Researcher: Which surface of this GIY-YIG domain-containing protein does the antibody Fv cover? Here are the sequences, with residues numbered sequentially along each chain.

Target: MEYFVYIIYSQTLDRYYIGHYQNIEERIQRHNQGNGASYTKKAKDWELRYTEAFDTRAEANQRELSIKKKKSRKYIEWIIANNNHE

Starting design: VH: EVQLVESGGGLVQPGGSLRLSCAASGLTIRRNIMSWVRQAPGKGLEWVSVFRGSSYTNNADSVKGRFTISRDNSKNTLYLQMNSLRAEDTAVYYCARIAGAGAMGVWGQGTTVTVSS VL: DIQMTQSPSSLSASVGDRVTITCRASQSVRTLLNWYQQKPGKAPKLLIYAASRLQSGVPSRFSGSGSGTDFTLTISSLQPEDFAIYYCQEGNLLPLRFTFGPGTKVDIK

The predicted pose of the binder on its target:
Amino acid sequence: MEYFVYIIYSQTLDRYYIGHYQNIEERIQRHNQGNGASYTKKAKDWELRYTEAFDTRAEANQRELSIKKKKSRKYIEWIIANNNHE
Amino acid sequence: EVQLVESGGGLVQPGGSLRLSCAASGLTIRRNIMSWVRQAPGKGLEWVSVFRGSSYTNNADSVKGRFTISRDNSKNTLYLQMNSLRAEDTAVYYCARIAGAGAMGVWGQGTTVTVSS
Amino acid sequence: DIQMTQSPSSLSASVGDRVTITCRASQSVRTLLNWYQQKPGKAPKLLIYAASRLQSGVPSRFSGSGSGTDFTLTISSLQPEDFAIYYCQEGNLLPLRFTFGPGTKVDIK
């Protein structure tokens, strides 16, 4: 069973949100219905900008946390733009 | 330092089979969404196939049932198995990494497949 | 399936000209629209991603705009190296299925 790190973007807020989940489509629908997270209920126009697949939830969680730890919009945009440091 | 190198192209008769390879360096195939894109002589770009995660694949309708995308993580290599080849499959085949916003920022140089009697 | 069209199919322009190429999707792709440049015998090169984001290493004379179904690539002052074919591509990640536009050829006038 696969786990995905995802980055969604709201044009209305001009903001990114990072998470992980198994069923990305279901999760994004929840964000857009205001049922996803506190942060994401401020908009209904979240679009998927990035996914990265992992074999375990622990790997996906660790990746999500490492991206969040940078606290950098420029880093998020760099990830989305193909310049990741694999 | 990210590089994709396609190989396995050649001349094949209609109805034949061919397997293309795309060797990756500087990126890990397992962690990336990988795709095949083709271009017939003098024509535009056509998306062919995509591989995501451990098992998700999708193929363009024009090749569905005939082409199979796969990978070997230990060799860091993507494959395209092409069966029941037709003249309209004649093209340069590119391997590409799908990144953010579905953009293809890393491409190989392509390998040529010619289907002719 | 999303169909993509581009306009014009070809154009002739002089160095220094402002060039505008349009791309239209049969249904909304929100901002998930990417632009590529391709020269003969070469792989395509990504110019613009997510409608308006400039790819690293691409000159600032290239810009993109639009959302929904209508998108524009602009070259503010055409250079000799810009004579190529330009493709748009819808980049939806759900579902994973991609469509390229038919291309716009930019030639020397």

Modeller: It covers the target strand from E47 to F54 and neighbouring helices, including the stretch from E77 to N82. All structures and outcomes here are computed, with nothing measured at the bench. I call binder residues heavy or light; the rest are the target's. The starting design is our reference until a variant beats it.

Researcher: Is R to Q at position 53, in light CDR2, harmful or helpful?

Modeller: Neither, apparently: predicted binding is about the same, so the reference stays. Arginine forms a salt bridge with E77 but sits near the like charge of R73. Glutamine only grazes E77, so losing the attraction and the repulsion may roughly cancel.

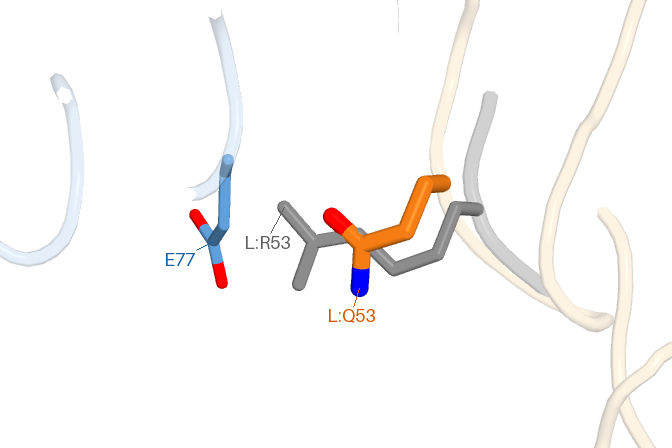
Light R to Q at position 53 beside target E77, with the old side chain gray, the new one orange and target residues blue. In every panel, a dashed line is a polar contact in that particular model; only those that persist from model to model count as bonds in the text.

Researcher: Do heavy G to R at position 53, light L to V at 93 and light L to A at 94 reduce binding?

Modeller: Yes, predicted binding falls sharply, with no reliable placement of the antibody. The CDR3 leucines originally rest against L48, R49, I24 and E25, while the glycine skims E2 and A53. Lost hydrophobic contact or crowding by arginine could be responsible.

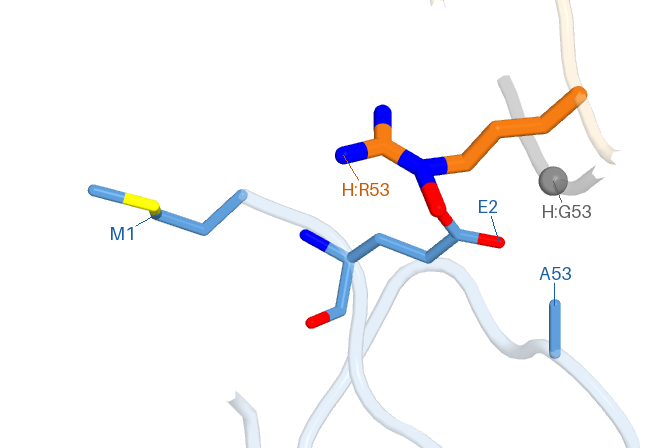
Heavy G to R at position 53, with target M1, E2 and A53.

Researcher: Where does heavy A to M at position 101, with light L to E at 93, land relative to the reference?

Modeller: Far below it in the predictions, and the binding arrangement is uncertain. In the reference, heavy A101 in CDR3 bonds backbone to backbone with R49. Glutamate brings charge where leucine meets the nonpolar L48, which may be costly, but neither replacement is isolated.

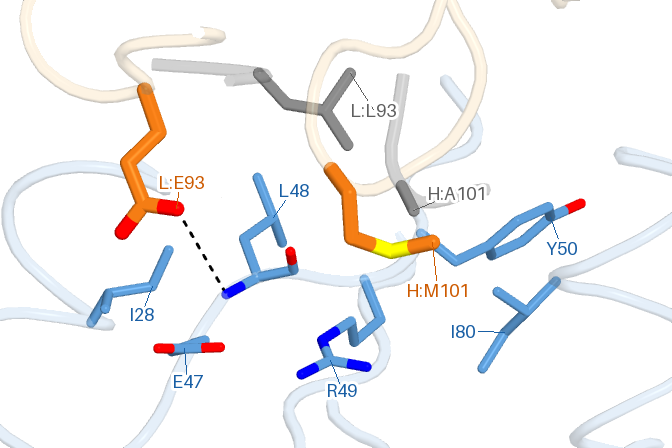
Light L to E at position 93 and heavy A to M at 101, with target residues including L48, R49 and I80.

Researcher: Are heavy R to N at position 31, heavy A to M at 101 and light A to Y at 50 harmful or helpful together?

Modeller: Harmful, the predictions say. Heavy N31 in CDR1 trades arginine's contact with F54 for a hydrogen bond to the A53 backbone. Methionine keeps the R49 backbone bond and reaches I80, and tyrosine bonds to R49. However, hydrogen bonds to N82, W46 and E47 disappear elsewhere, perhaps outweighing the gains.

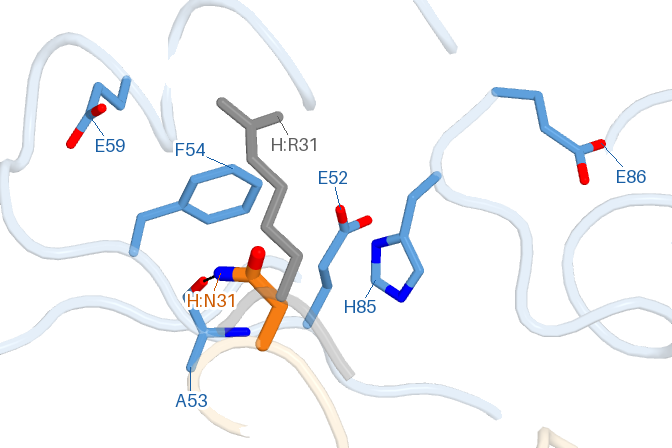
Heavy R to N at position 31, with target residues including E52, A53 and F54.

Researcher: Do heavy M to I at position 104 and light R to Y at 53 reduce binding?

Modeller: No, they increase predicted binding, and this variant becomes the reference. Tyrosine replaces the salt bridge by lying against E77 and hydrogen bonding to Y16. It plausibly offers more surface than glutamine without repelling R73. Heavy 104 makes no lasting target contact either way, but could contribute indirectly.

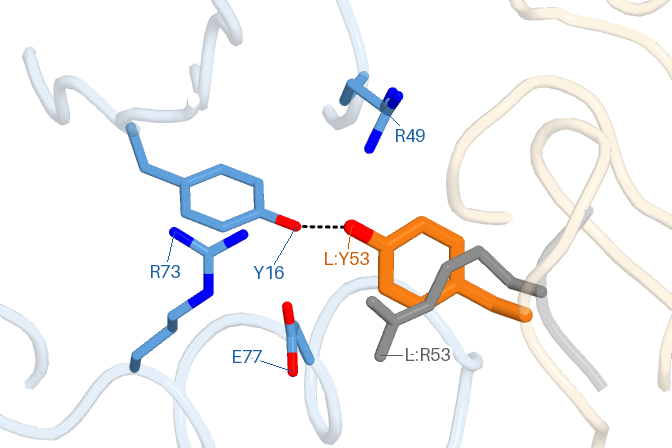
Light R to Y at position 53, with target Y16, R49, R73 and E77.

Researcher: Where does a variant with heavy R to Y at position 52, light Y to D at 49 and light Y to F at 53 land?

Modeller: Far below the reference, with no dependable predicted complex. Heavy R52 in CDR2 normally touches F4. Light Y49, in the framework, covers I80 and A81 and bonds to the E77 backbone. Aspartate might be repelled by E77, and phenylalanine lacks the hydroxyl for bonding to Y16, but the blame cannot be divided.

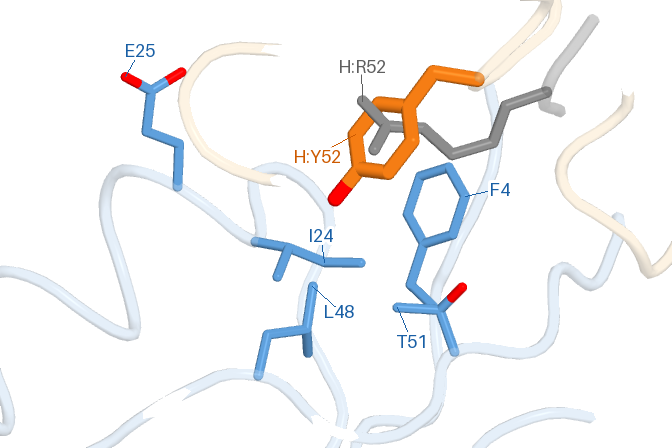
Heavy R to Y at position 52, with target residues including F4, E25 and T51.

Researcher: Are heavy I to L at position 29, heavy I to V at 33 and light Y to S at 49 harmful or helpful?

Modeller: Helpful, apparently: predicted binding improves, and all three enter the reference. Serine gives up tyrosine's contacts and just brushes A81, and light Y53 loses its Y16 bond. Heavy 29 still has no persistent contact, and heavy 33 still skims T51. Heavy R31 gains a salt bridge with E52, despite nearing R63, so the benefit may come from a small readjustment.

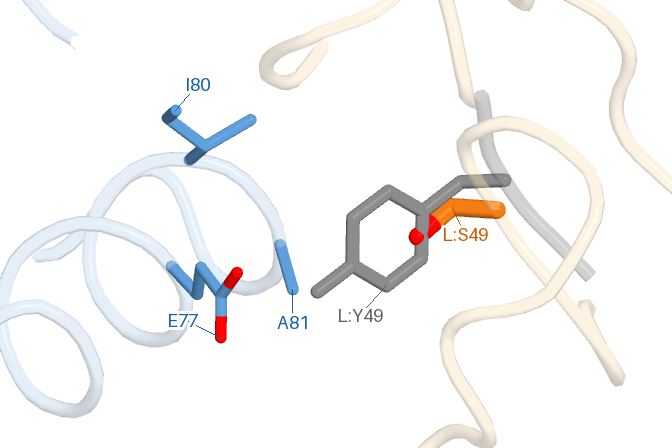
Light Y to S at position 49, with target E77, I80 and A81.

Researcher: Do heavy G to Y at position 26 and light L to F at 32 reduce binding?

Modeller: Yes, predicted binding drops. Heavy 26 loses its faint contact with H85, and light 32 in CDR1 moves from E47 to R49. The antibody shifts, and heavy R31 loses its E52 salt bridge and A53 backbone bond. The added bulk may displace contacts some distance away.

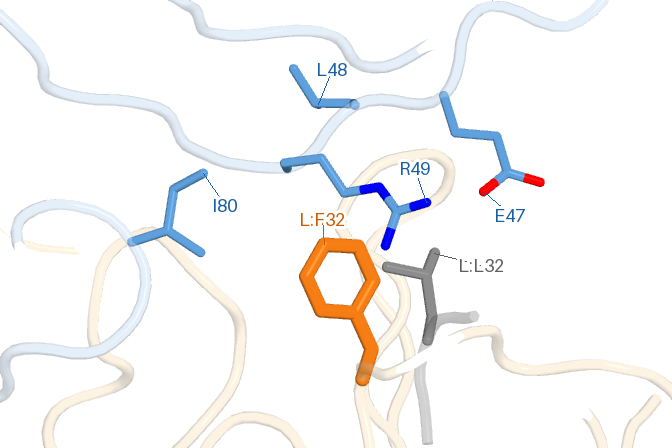
Light L to F at position 32, with target E47, L48, R49 and I80.

Researcher: Where does heavy R to F at position 52, with light L to V at 94, land?

Modeller: Below the reference, as modelled. Phenylalanine keeps F4 and adds T51, E52 and A53, while the shorter valine keeps E25 and L48 but loses I28. Lost reach or lost positive charge could matter; wider contact alone does not secure a better prediction.

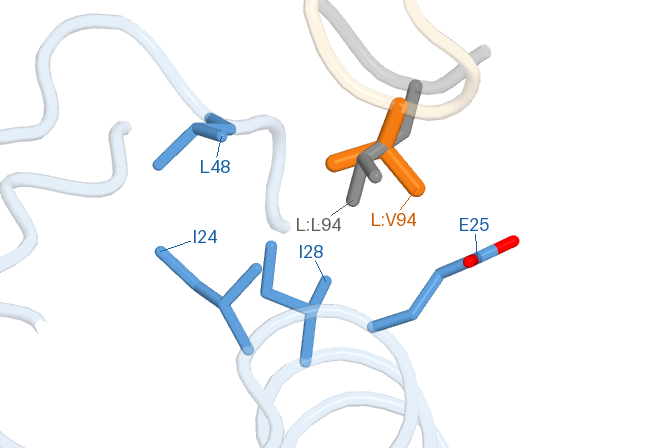
Light L to V at position 94, with target I24, E25, I28 and L48.

Researcher: Are heavy G to S at position 53 and light Q to V at 55 harmful or helpful?

Modeller: Very harmful, by prediction. Serine still skims E2 and F4 but leaves A53, and valine loses glutamine's slight contact with A81. Heavy R52 even gains a salt bridge with E25. These contacts do not explain so large a fall.

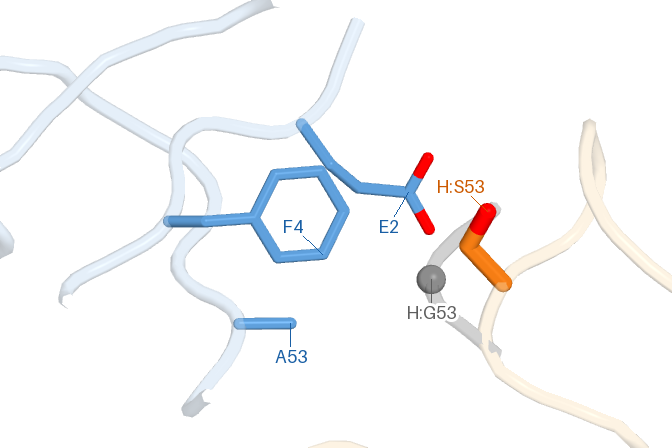
Heavy G to S at position 53, with target E2, F4 and A53.

Researcher: Does heavy G to V at position 100 reduce binding?

Modeller: Yes, predicted binding drops steeply, and no trustworthy arrangement emerges. This CDR3 glycine bonds backbone to backbone with I80. A branched side chain probably obstructs that close approach or disfavors the loop's shape.

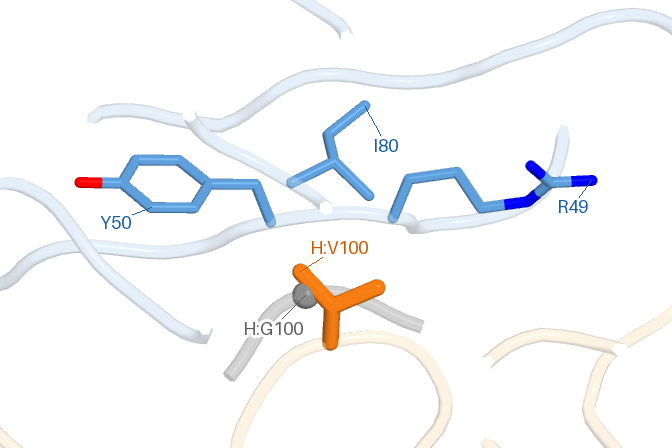
Heavy G to V at position 100, with target R49, Y50 and I80.

Researcher: Where does a variant with R to K at position 30 in both chains and heavy A to P at 101 land?

Modeller: Below the reference in predicted binding. Heavy K30 keeps the D55 salt bridge but loses E2. Light K30 stays against E47 but loses the bond to the D45 backbone. Proline touches I80 but has no amide hydrogen to donate, and the R49 backbone bond disappears. Any of these losses could contribute.

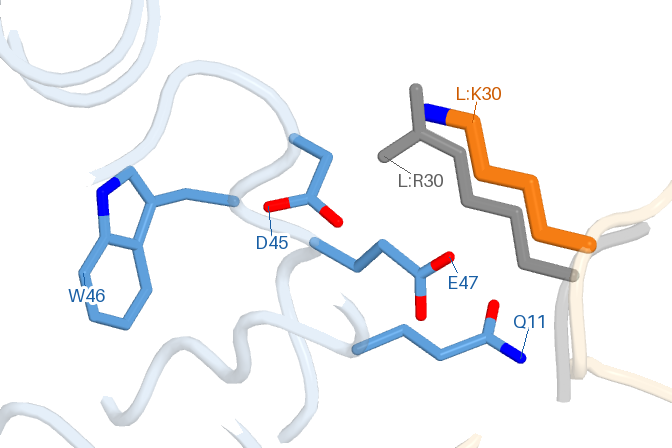
Light R to K at position 30, with target Q11, D45, W46 and E47.

Researcher: Is heavy R to K at position 31 harmful or helpful?

Modeller: Harmful, apparently, with weaker predicted binding. Arginine lies against E52 and F54, salt bridges to E52 and bonds backbone to backbone with A53. Lysine only brushes E52 and A53. Charge alone seems insufficient, and arginine's broad, flat tip probably matters.

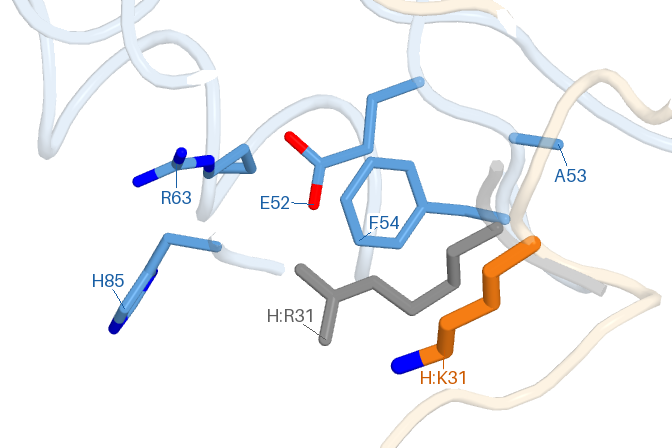
Heavy R to K at position 31, with target residues including E52, A53 and F54.

Researcher: Do light L to Y at position 32, Y to N at 53 and Q to A at 55 reduce binding?

Modeller: Yes, greatly, in the predictions. Light Y32 keeps E47 and adds a bond to the L48 backbone, but light 53 and 55 lose their contacts with the helix carrying E77 and A81. Heavy A101 also loses its R49 backbone bond. Loosening both helix and strand may explain the fall.

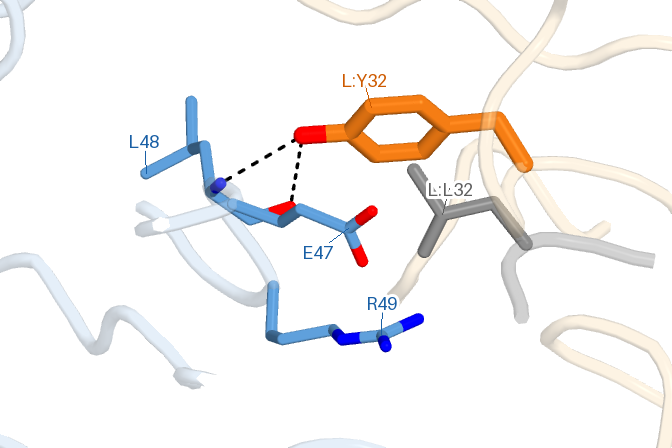
Light L to Y at position 32, with target E47, L48 and R49.

Researcher: Where does light P to L at position 95 land?

Modeller: Above the reference in predicted binding, so it takes over. Neither residue holds a contact with the target. Elsewhere, heavy R52 gains I24 and a salt bridge with E25, and heavy Y56 meets F4, though some contact with E52 and R49 is lost. Removing proline may let light CDR3 relax and the neighbouring heavy chain settle differently.

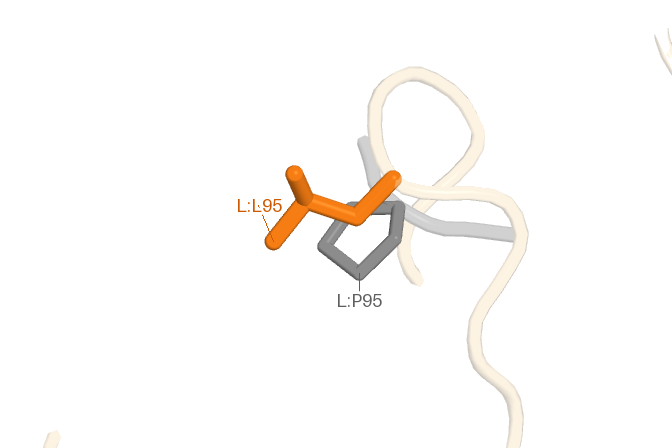
Light P to L at position 95, with no target residue near enough to draw.

Researcher: Are heavy A to L at position 99 and light T to N at 31 harmful or helpful?

Modeller: Harmful, according to the prediction. Where alanine skims I80 and A81, leucine leans on N82 and N83. Asparagine keeps threonine's hydrogen bond to R49 but loses the one to E47. Other light-chain contacts with D45, E47 and I24 vanish too, possibly outweighing new ones such as light R30's salt bridge with E47.

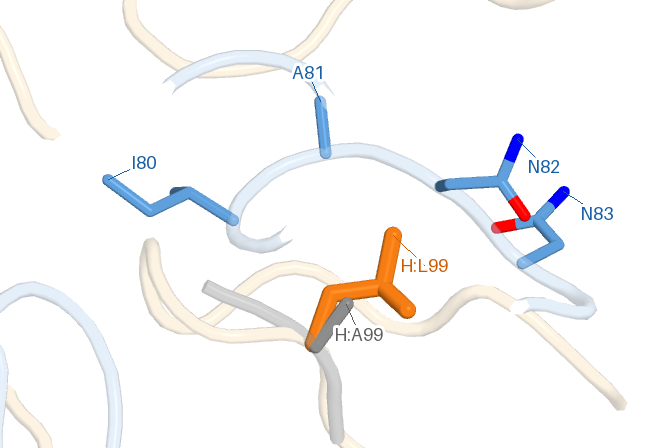
Heavy A to L at position 99, with target I80, A81, N82 and N83.

Researcher: Which design is best overall?

Modeller: The one carrying heavy L29, V33 and I104 with light S49, Y53 and L95. It is predicted to bind far better than the start, with a confidently modelled interface.

Final design: VH: EVQLVESGGGLVQPGGSLRLSCAASGLTLRRNVMSWVRQAPGKGLEWVSVFRGSSYTNNADSVKGRFTISRDNSKNTLYLQMNSLRAEDTAVYYCARIAGAGAIGVWGQGTTVTVSS VL: DIQMTQSPSSLSASVGDRVTITCRASQSVRTLLNWYQQKPGKAPKLLISAASYLQSGVPSRFSGSGSGTDFTLTISSLQPEDFAIYYCQEGNLLLLRFTFGPGTKVDIK

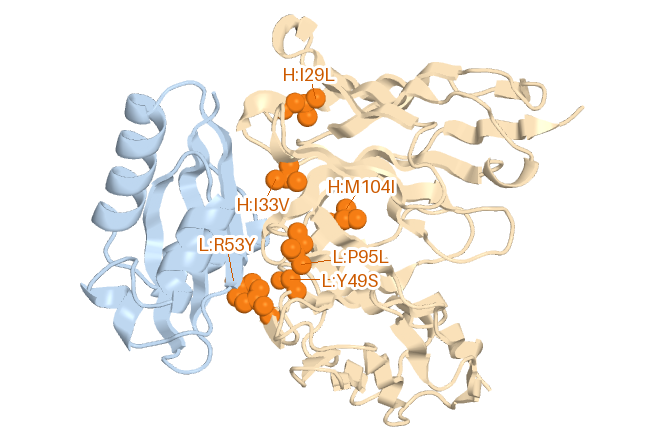
The whole final complex, with the target pale blue, the binder pale orange and side chains differing from the start as orange spheres.

Researcher: What does this target want from a binder?

Modeller: The predictions favor close backbone pairing, with heavy G100 against I80 and heavy A101 against R49. They favor arginine at heavy 31 for E52 and F54. The best design also uses arginines at heavy 30 and 52 for the acidic D55 and E25, and at light 30 for the backbone of D45 and W46.

Small hydroxyl-bearing residues supply hydrogen bonds, heavy S54 to E2 and light T31 to E47 and R49. Leucines at light 93 and 94 cover the hydrophobic patch around L48 and I24, and light Y53 lies along E77 and A81. Behind the interface, leucine is favored over proline at light 95.

The clearest replacements to avoid are valine at heavy 100 and lysine at heavy 31. Replacing heavy G53, shortening the light CDR3 leucines, or putting an aromatic at light 32 also accompanies weaker predicted binding, though only in combination with other replacements.